Biochemist: A tryptophan on a beta strand is the landmark of this site on CyaY, the iron-sulfur cluster assembly protein of Azotobacter vinelandii. The binder is an antibody Fv.

The target is: MSLTEARFHELIDDLQQNVEDVFEDSDLDVDLENSAGVLSVRFENGSQLILSRQEPLRQLWLAARSGGFHFDYDEAGGRWICDASGDSLGELLARVTLEQIGEELEFPEL

The starting design is: VH: QVTLVESGGGVVQPGRSLRLSCAFSGFSLSTSVVGVGWIRQAPGKGLEWVAHIYGEDAKQYNPALKSRFTISRDNSKNTLYLQMNSLRAEDTAVYFCARIEWQNDLLFDYWGQGTTVTVSS VL: DIQMTQSPSFLSASVGDRVSITCKASQDIRHYVAWYQQKPGKAPKLLIYYASFLQSGVPDRFSGSGSGTDFTLTISSLQPEDFATYYCQQYYSTPWTFGQGTKLEIK

Backbone model:
């Protein structure tokens, strides 16, 4: 099902806030920047995660050191799902954070 | 300005080895969400993906070439390498170095001018 | 491995024509397609990424469409400088593969 434009932006705003909260609540020294609807998480080692929105496609895009990942919102499950692998956004965020900085973090259902 | 410059091509006999270099500038693999890779083009033929590296050490190879080709980088020099062993006539091609930028899903958005490898007796 | 089949292999058209080049993937690859233009003696140039997004600096007469298995590059009003070979590429899964190319000649 297609999301409305307003619903799409609300969902992206919510997920970006949840991700910020996870990193802010952690003991990790990270630099968080949310500008023009793009969330950047910069780690102490200089690597980063970038979460951006692609409105025409109603997709969330995650750029990580290991590659780019594209997510559709699964309305029935209430989560963002990678269109290539089927992983949830929460699963992918945990995986790429572990890969990039060696830290195990838990993300909510995203 | 993003630039990529390939070097190390030449004429070699079958069975020999050759190492290609790609010096790049205007971006860093260690501080951005980018990758760099090799694409080759045999004379009169289409494009063939060889390998790429992204992040610190995530590498992927064309499985047809993996047994003979190794991609690597020198973090201190912004340089990508392609080690080619046991060269065959079918490896004759122009080898391009190209950048992958993940944030906007731009696949191979900047290319070098290529370096030519000729494998013949 | 995912095969990308382009058609036609060769296309001749006049300045001002609308032309289309198709690319068919051997399996569902969602939107993971890029299109490149290559002029003789030059490196390829990225035109389109993620099936339909136009690269910065590319004229808006170029457009991409499609999803799943069938993809199209369209030039809405052909110009003399559009003489080139065009390649599609999938990046859904490795090995990343290109179509065989479509050579476009201007009458």

Structural biologist: All the structures and outcomes here are computed predictions, with no measurement behind them. H: and L: mark the antibody's heavy and light chains, and target residues have no prefix. Numbering runs sequentially along each chain.

Biochemist: What happens with H:G55H and L:Y32R together?

Structural biologist: That variant ranks lower than the start. Originally, H:Gly55 in CDR-H2 only grazes Arg65, while L:Tyr32 in CDR-L1 hydrogen-bonds to His70 and Asp83 and lies against Ala84. The variant has no reliable modelled pose, so its contacts are unknown, and neither change can take the blame alone.

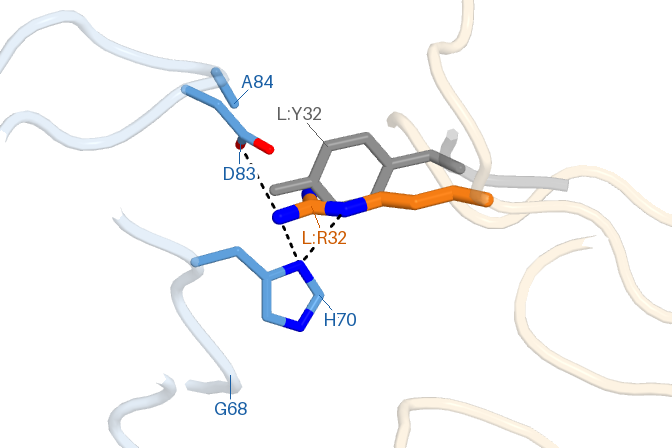
L:Y32R is shown with the old side chain gray, the new one orange, and target residues Gly68, His70, Asp83 and Ala84 blue. These views use one predicted model apiece and draw its polar contacts as dashes; the description keeps to bonds found in a majority of the models.

Biochemist: And H:V33Y with L:Y32F?

Structural biologist: The pair comes out behind the start. H:Val33 in CDR-H1 rests on Ala63 and Ala64, and tyrosine needs more room. Phenylalanine keeps the ring of L:Tyr32 but lacks its hydrogen-bonding hydroxyl. Either could matter, but the new pose is too uncertain to tell.

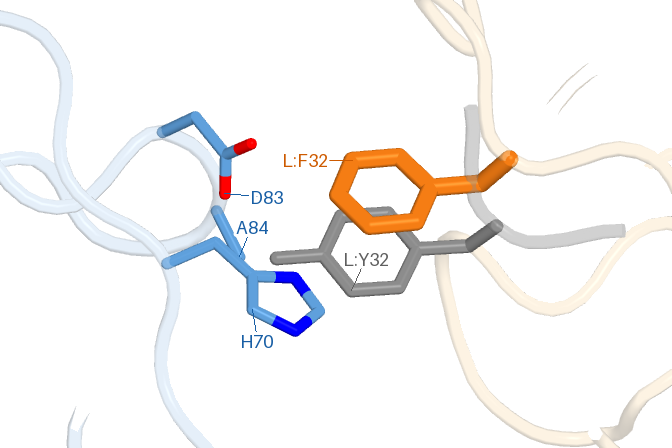
L:Y32F is shown beside the target's His70, Asp83 and Ala84.

Biochemist: What about H:T31H plus H:G55F?

Structural biologist: It ranks below the start, which remains the current lead. H:Thr31 in CDR-H1 brushes Arg42, Gly46 and Gln48, so both changes put rings where contact is faint. The variant cannot be placed with confidence, leaving the result unexplained.

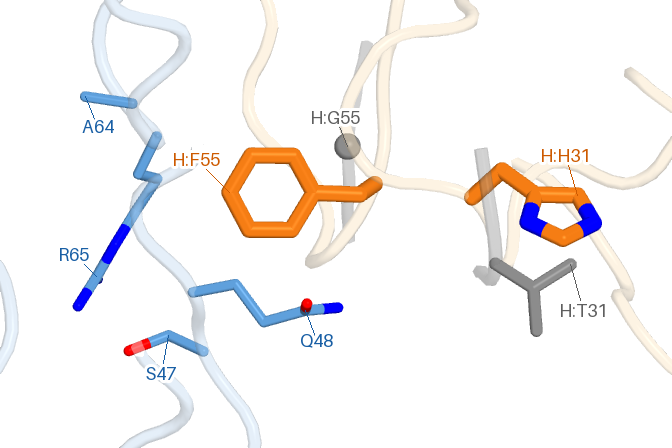
H:G55F and H:T31H appear near Ser47, Gln48, Ala64 and Arg65, with the old binder laid onto the new pose.

Biochemist: How about H:G55W with H:L106F?

Structural biologist: This comes out ahead in the prediction and becomes the current lead. Where glycine only skims Arg65, H:Trp55 spreads over Asn45, Gly46, Ser47 and Arg65. In CDR-H3, H:Leu106 has no lasting contact, whereas H:Phe106 covers Ala63, Gly67 and Gly68. Such small residues plausibly leave a flat surface for a ring.

The pose shifts too. H:Trp102 trades Gly67 and Gly68 for Ile50, H:Val33 leaves Ala64, and the framework residue L:Tyr49 meets Trp61. The two changes share the credit and both carry forward.

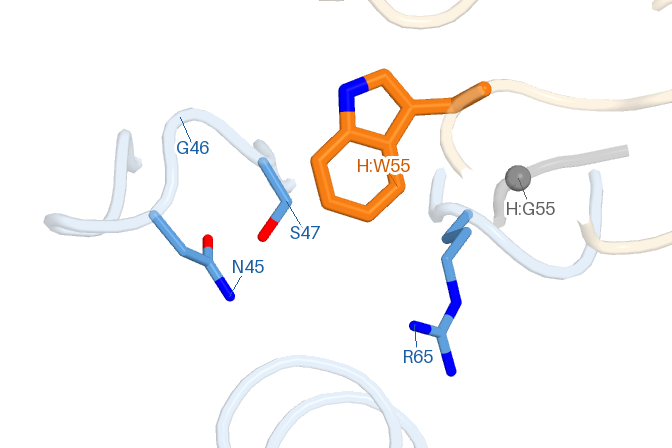
H:G55W is shown with Asn45, Gly46, Ser47 and Arg65.

Biochemist: What do H:W55G and L:Y50H do?

Structural biologist: They rank far lower than the current lead. The indole that covers Ser47 and Arg65 is gone. So is L:Tyr50 in CDR-L2, which sits against Leu57, Gln59, Trp61 and His70 and hydrogen-bonds to Gln59 and Asp83. A shorter histidine may not span that patch, though there is no dependable pose to check.

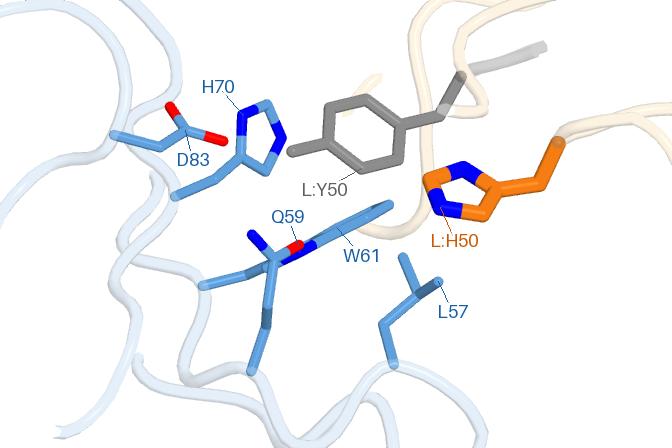
L:Y50H is shown among Leu57, Gln59, Trp61, His70 and Asp83.

Biochemist: And H:W55T alone?

Structural biologist: It is predicted to be very harmful, and no trustworthy pose emerges. This single change isolates the importance of H:Trp55 in the current lead. I infer that a small, branched threonine cannot replace the broad ring lying across Asn45, Gly46, Ser47 and Arg65.

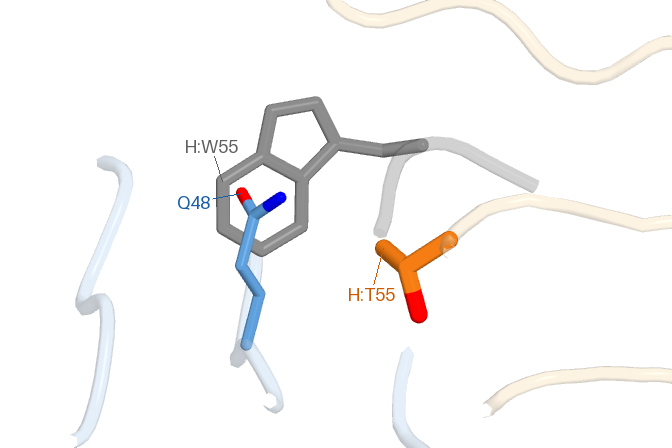
H:W55T appears near Gln48, with the old binder superimposed on the new pose.

Biochemist: What about pairing H:W55G with H:D105S?

Structural biologist: That variant falls far behind. In the current lead, H:Asp105 in CDR-H3 touches Trp61 and hydrogen-bonds to His70, and serine is shorter and uncharged. But the new pose is unresolved, and losing the tryptophan could be enough by itself, so the aspartate's contribution stays unclear.

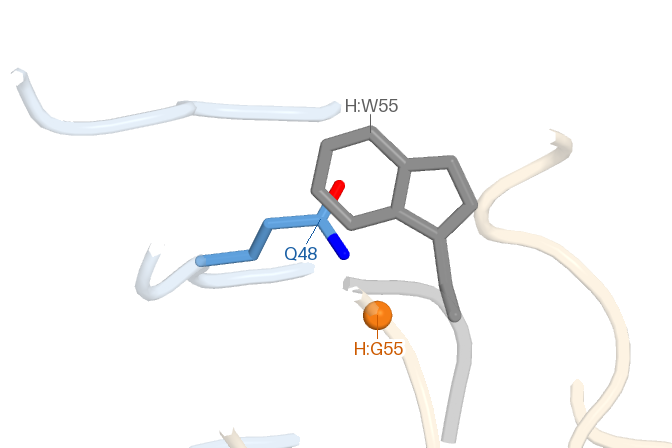
H:W55G appears near Gln48, with the old binder overlaid on the new pose.

Biochemist: How does L:R30K fare?

Structural biologist: It ranks higher and joins the current lead. L:Arg30 in CDR-L1 hydrogen-bonds to the backbone of Asp83, while lysine keeps the positive charge but hardly reaches that residue. The contacts don't explain the gain, and they show that a design can lose a modelled hydrogen bond and still move up.

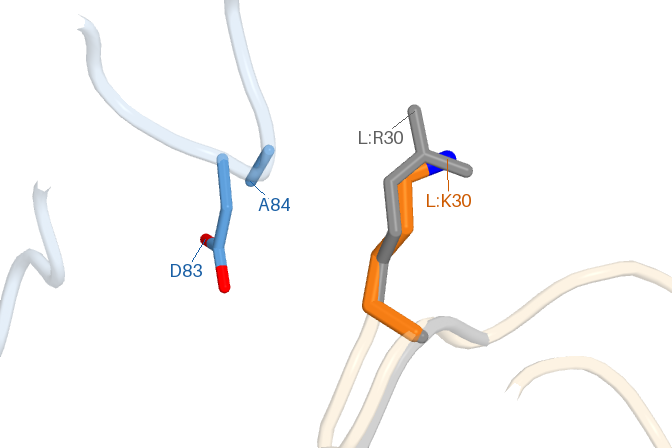
L:R30K is shown next to Asp83 and Ala84.

Biochemist: What does H:W102Y do?

Structural biologist: The prediction puts it behind the current lead. Tyrosine meets Ile50 and Ala63 just as this CDR-H3 tryptophan does, but across the interface L:Tyr32 and L:Tyr92 lose touch with Ala84. Perhaps the larger indole fills this nonpolar patch better and helps seat the whole Fv.

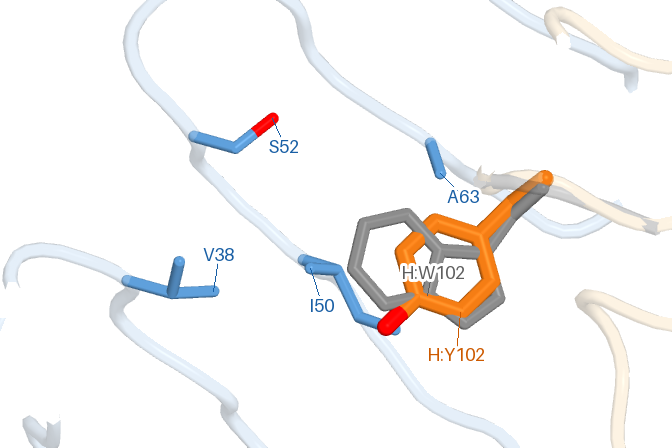
H:W102Y is shown with Val38, Ile50, Ser52 and Ala63.

Biochemist: And L:Y32K?

Structural biologist: It ranks far lower. Lysine still touches His70, but gives up the tyrosine's hydrogen bonds to His70 and Asp83 and its packing against Asp83 and Ala84. Elsewhere, H:Trp102 leaves Ala63 and L:Tyr92 leaves Ala84, although H:Val33 gains Gln48 and H:Trp55 gains Asn45. A positive charge near Asp83 is apparently a poor substitute for a rigid ring tipped with a hydroxyl.

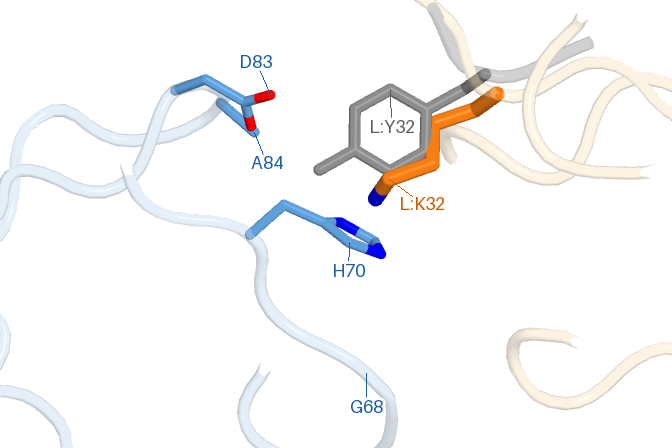
L:Y32K is shown beside Gly68, His70, Asp83 and Ala84.

Biochemist: What about the neighbouring change, L:H31Q?

Structural biologist: That is predicted to be harmful. L:His31 has no consistent target contact, and glutamine merely brushes Asp83. Meanwhile H:Trp55 picks up Asn45 and loses Arg65. These differences offer no clear reason for the drop.

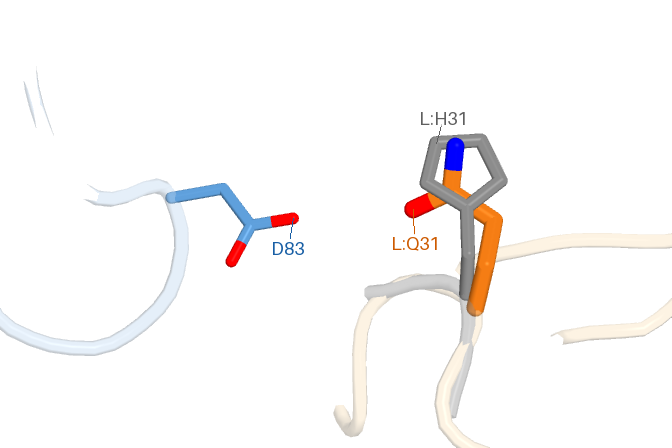
L:H31Q is shown near Asp83.

Biochemist: And L:H31R?

Structural biologist: Arginine comes out ahead and is kept in the current lead. Unlike histidine, it reaches Leu57 on a target helix. Since leucine is nonpolar, the benefit may come from packing by arginine's long side chain, a reach that glutamine also lacks.

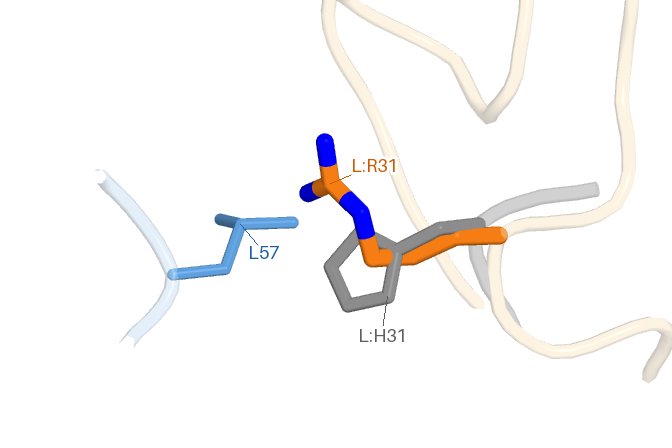
L:H31R is shown with Leu57.

Biochemist: What happens when H:V33Y accompanies L:Y50N?

Structural biologist: The combination ranks lower. H:Val33 touches Ile50 and Ala63 in the current lead. Tyrosine instead lies against Gln48, Ala63, Ala64 and Arg65, with hydrogen bonds to Gln100 and the backbones of Gln48 and Arg65. L:Asn50, however, retains only Trp61 from the partners of L:Tyr50. Nearby, H:Asp105 loses packing with His70, and L:Tyr32 with Asp83. The light-chain losses may outweigh the heavy-chain gains, but neither change appears alone.

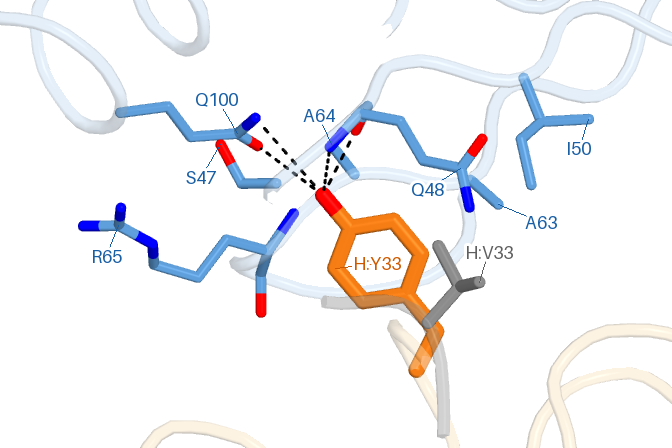
H:V33Y is shown among Ser47, Gln48, Ile50, Ala63, Ala64, Arg65 and Gln100.

Biochemist: How does H:W102M compare?

Structural biologist: It comes out behind the current lead. Methionine keeps the tryptophan's contacts with Ile50 and Ala63. Around it, H:Val33 loses Ile50, H:Trp55 loses Ser47 and H:Ala58 loses Arg65, while H:Tyr54 gains Ser66. As with tyrosine, reaching the same partners is not enough, which suggests that the indole's size and shape support contacts elsewhere.

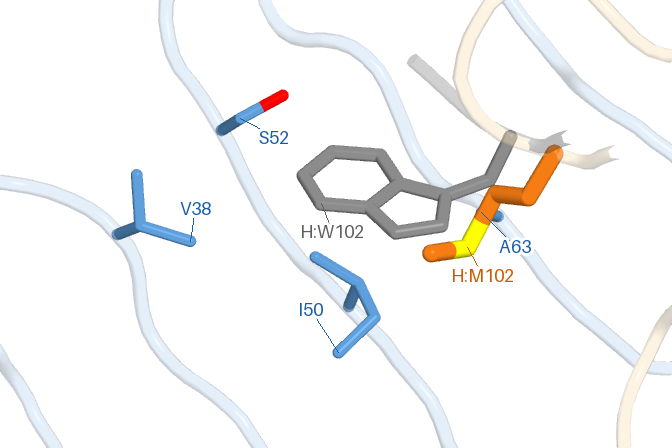
H:W102M is shown with Val38, Ile50, Ser52 and Ala63.

Biochemist: Which design is best overall?

Structural biologist: The one carrying H:G55W, H:L106F, L:R30K and L:H31R. It ranks far higher than the start, and its interface is predicted with confidence.

Its sequence is: VH: QVTLVESGGGVVQPGRSLRLSCAFSGFSLSTSVVGVGWIRQAPGKGLEWVAHIYWEDAKQYNPALKSRFTISRDNSKNTLYLQMNSLRAEDTAVYFCARIEWQNDFLFDYWGQGTTVTVSS VL: DIQMTQSPSFLSASVGDRVSITCKASQDIKRYVAWYQQKPGKAPKLLIYYASFLQSGVPDRFSGSGSGTDFTLTISSLQPEDFATYYCQQYYSTPWTFGQGTKLEIK

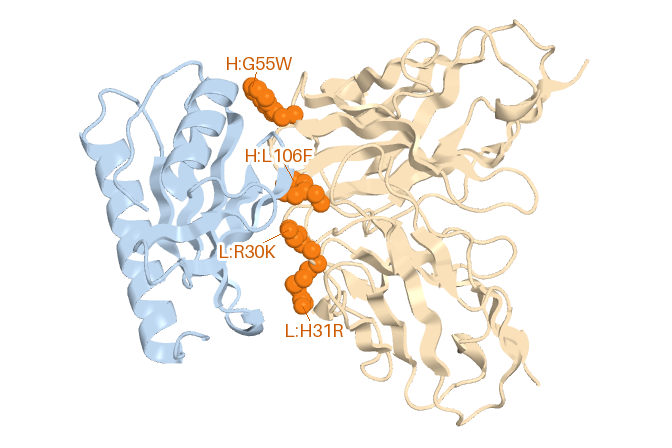
The whole final complex is shown with the target pale blue, the binder pale orange, and side chains that differ from the start as orange spheres.

Biochemist: So what does this target want from a binder?

Structural biologist: The predictions favor broad aromatic side chains laid across its strands and adjoining loops. The clearest cases are H:Trp55 against Asn45, Ser47 and Arg65, H:Trp102 on Ile50 and Ala63, and L:Tyr32, which combines packing with hydrogen bonds to His70 and Asp83. In CDR-L1 they also prefer L:Lys30 to arginine, and the long L:Arg31 reaching Leu57.

The best design also has H:Phe106 over Ala63, Gly67 and Gly68, L:Tyr50 lying on Trp61 while bonding to Gln59 and Asp83, and H:Asp105 bonding to His70. Their individual value is less certain, because the evidence comes from paired changes.

The predictions argue against shrinking either heavy-chain tryptophan at 55 or 102, or trading L:Tyr32 for a flexible positive side chain. They also favor judging the interface as a whole, since a replacement can keep its own contacts while others slip away.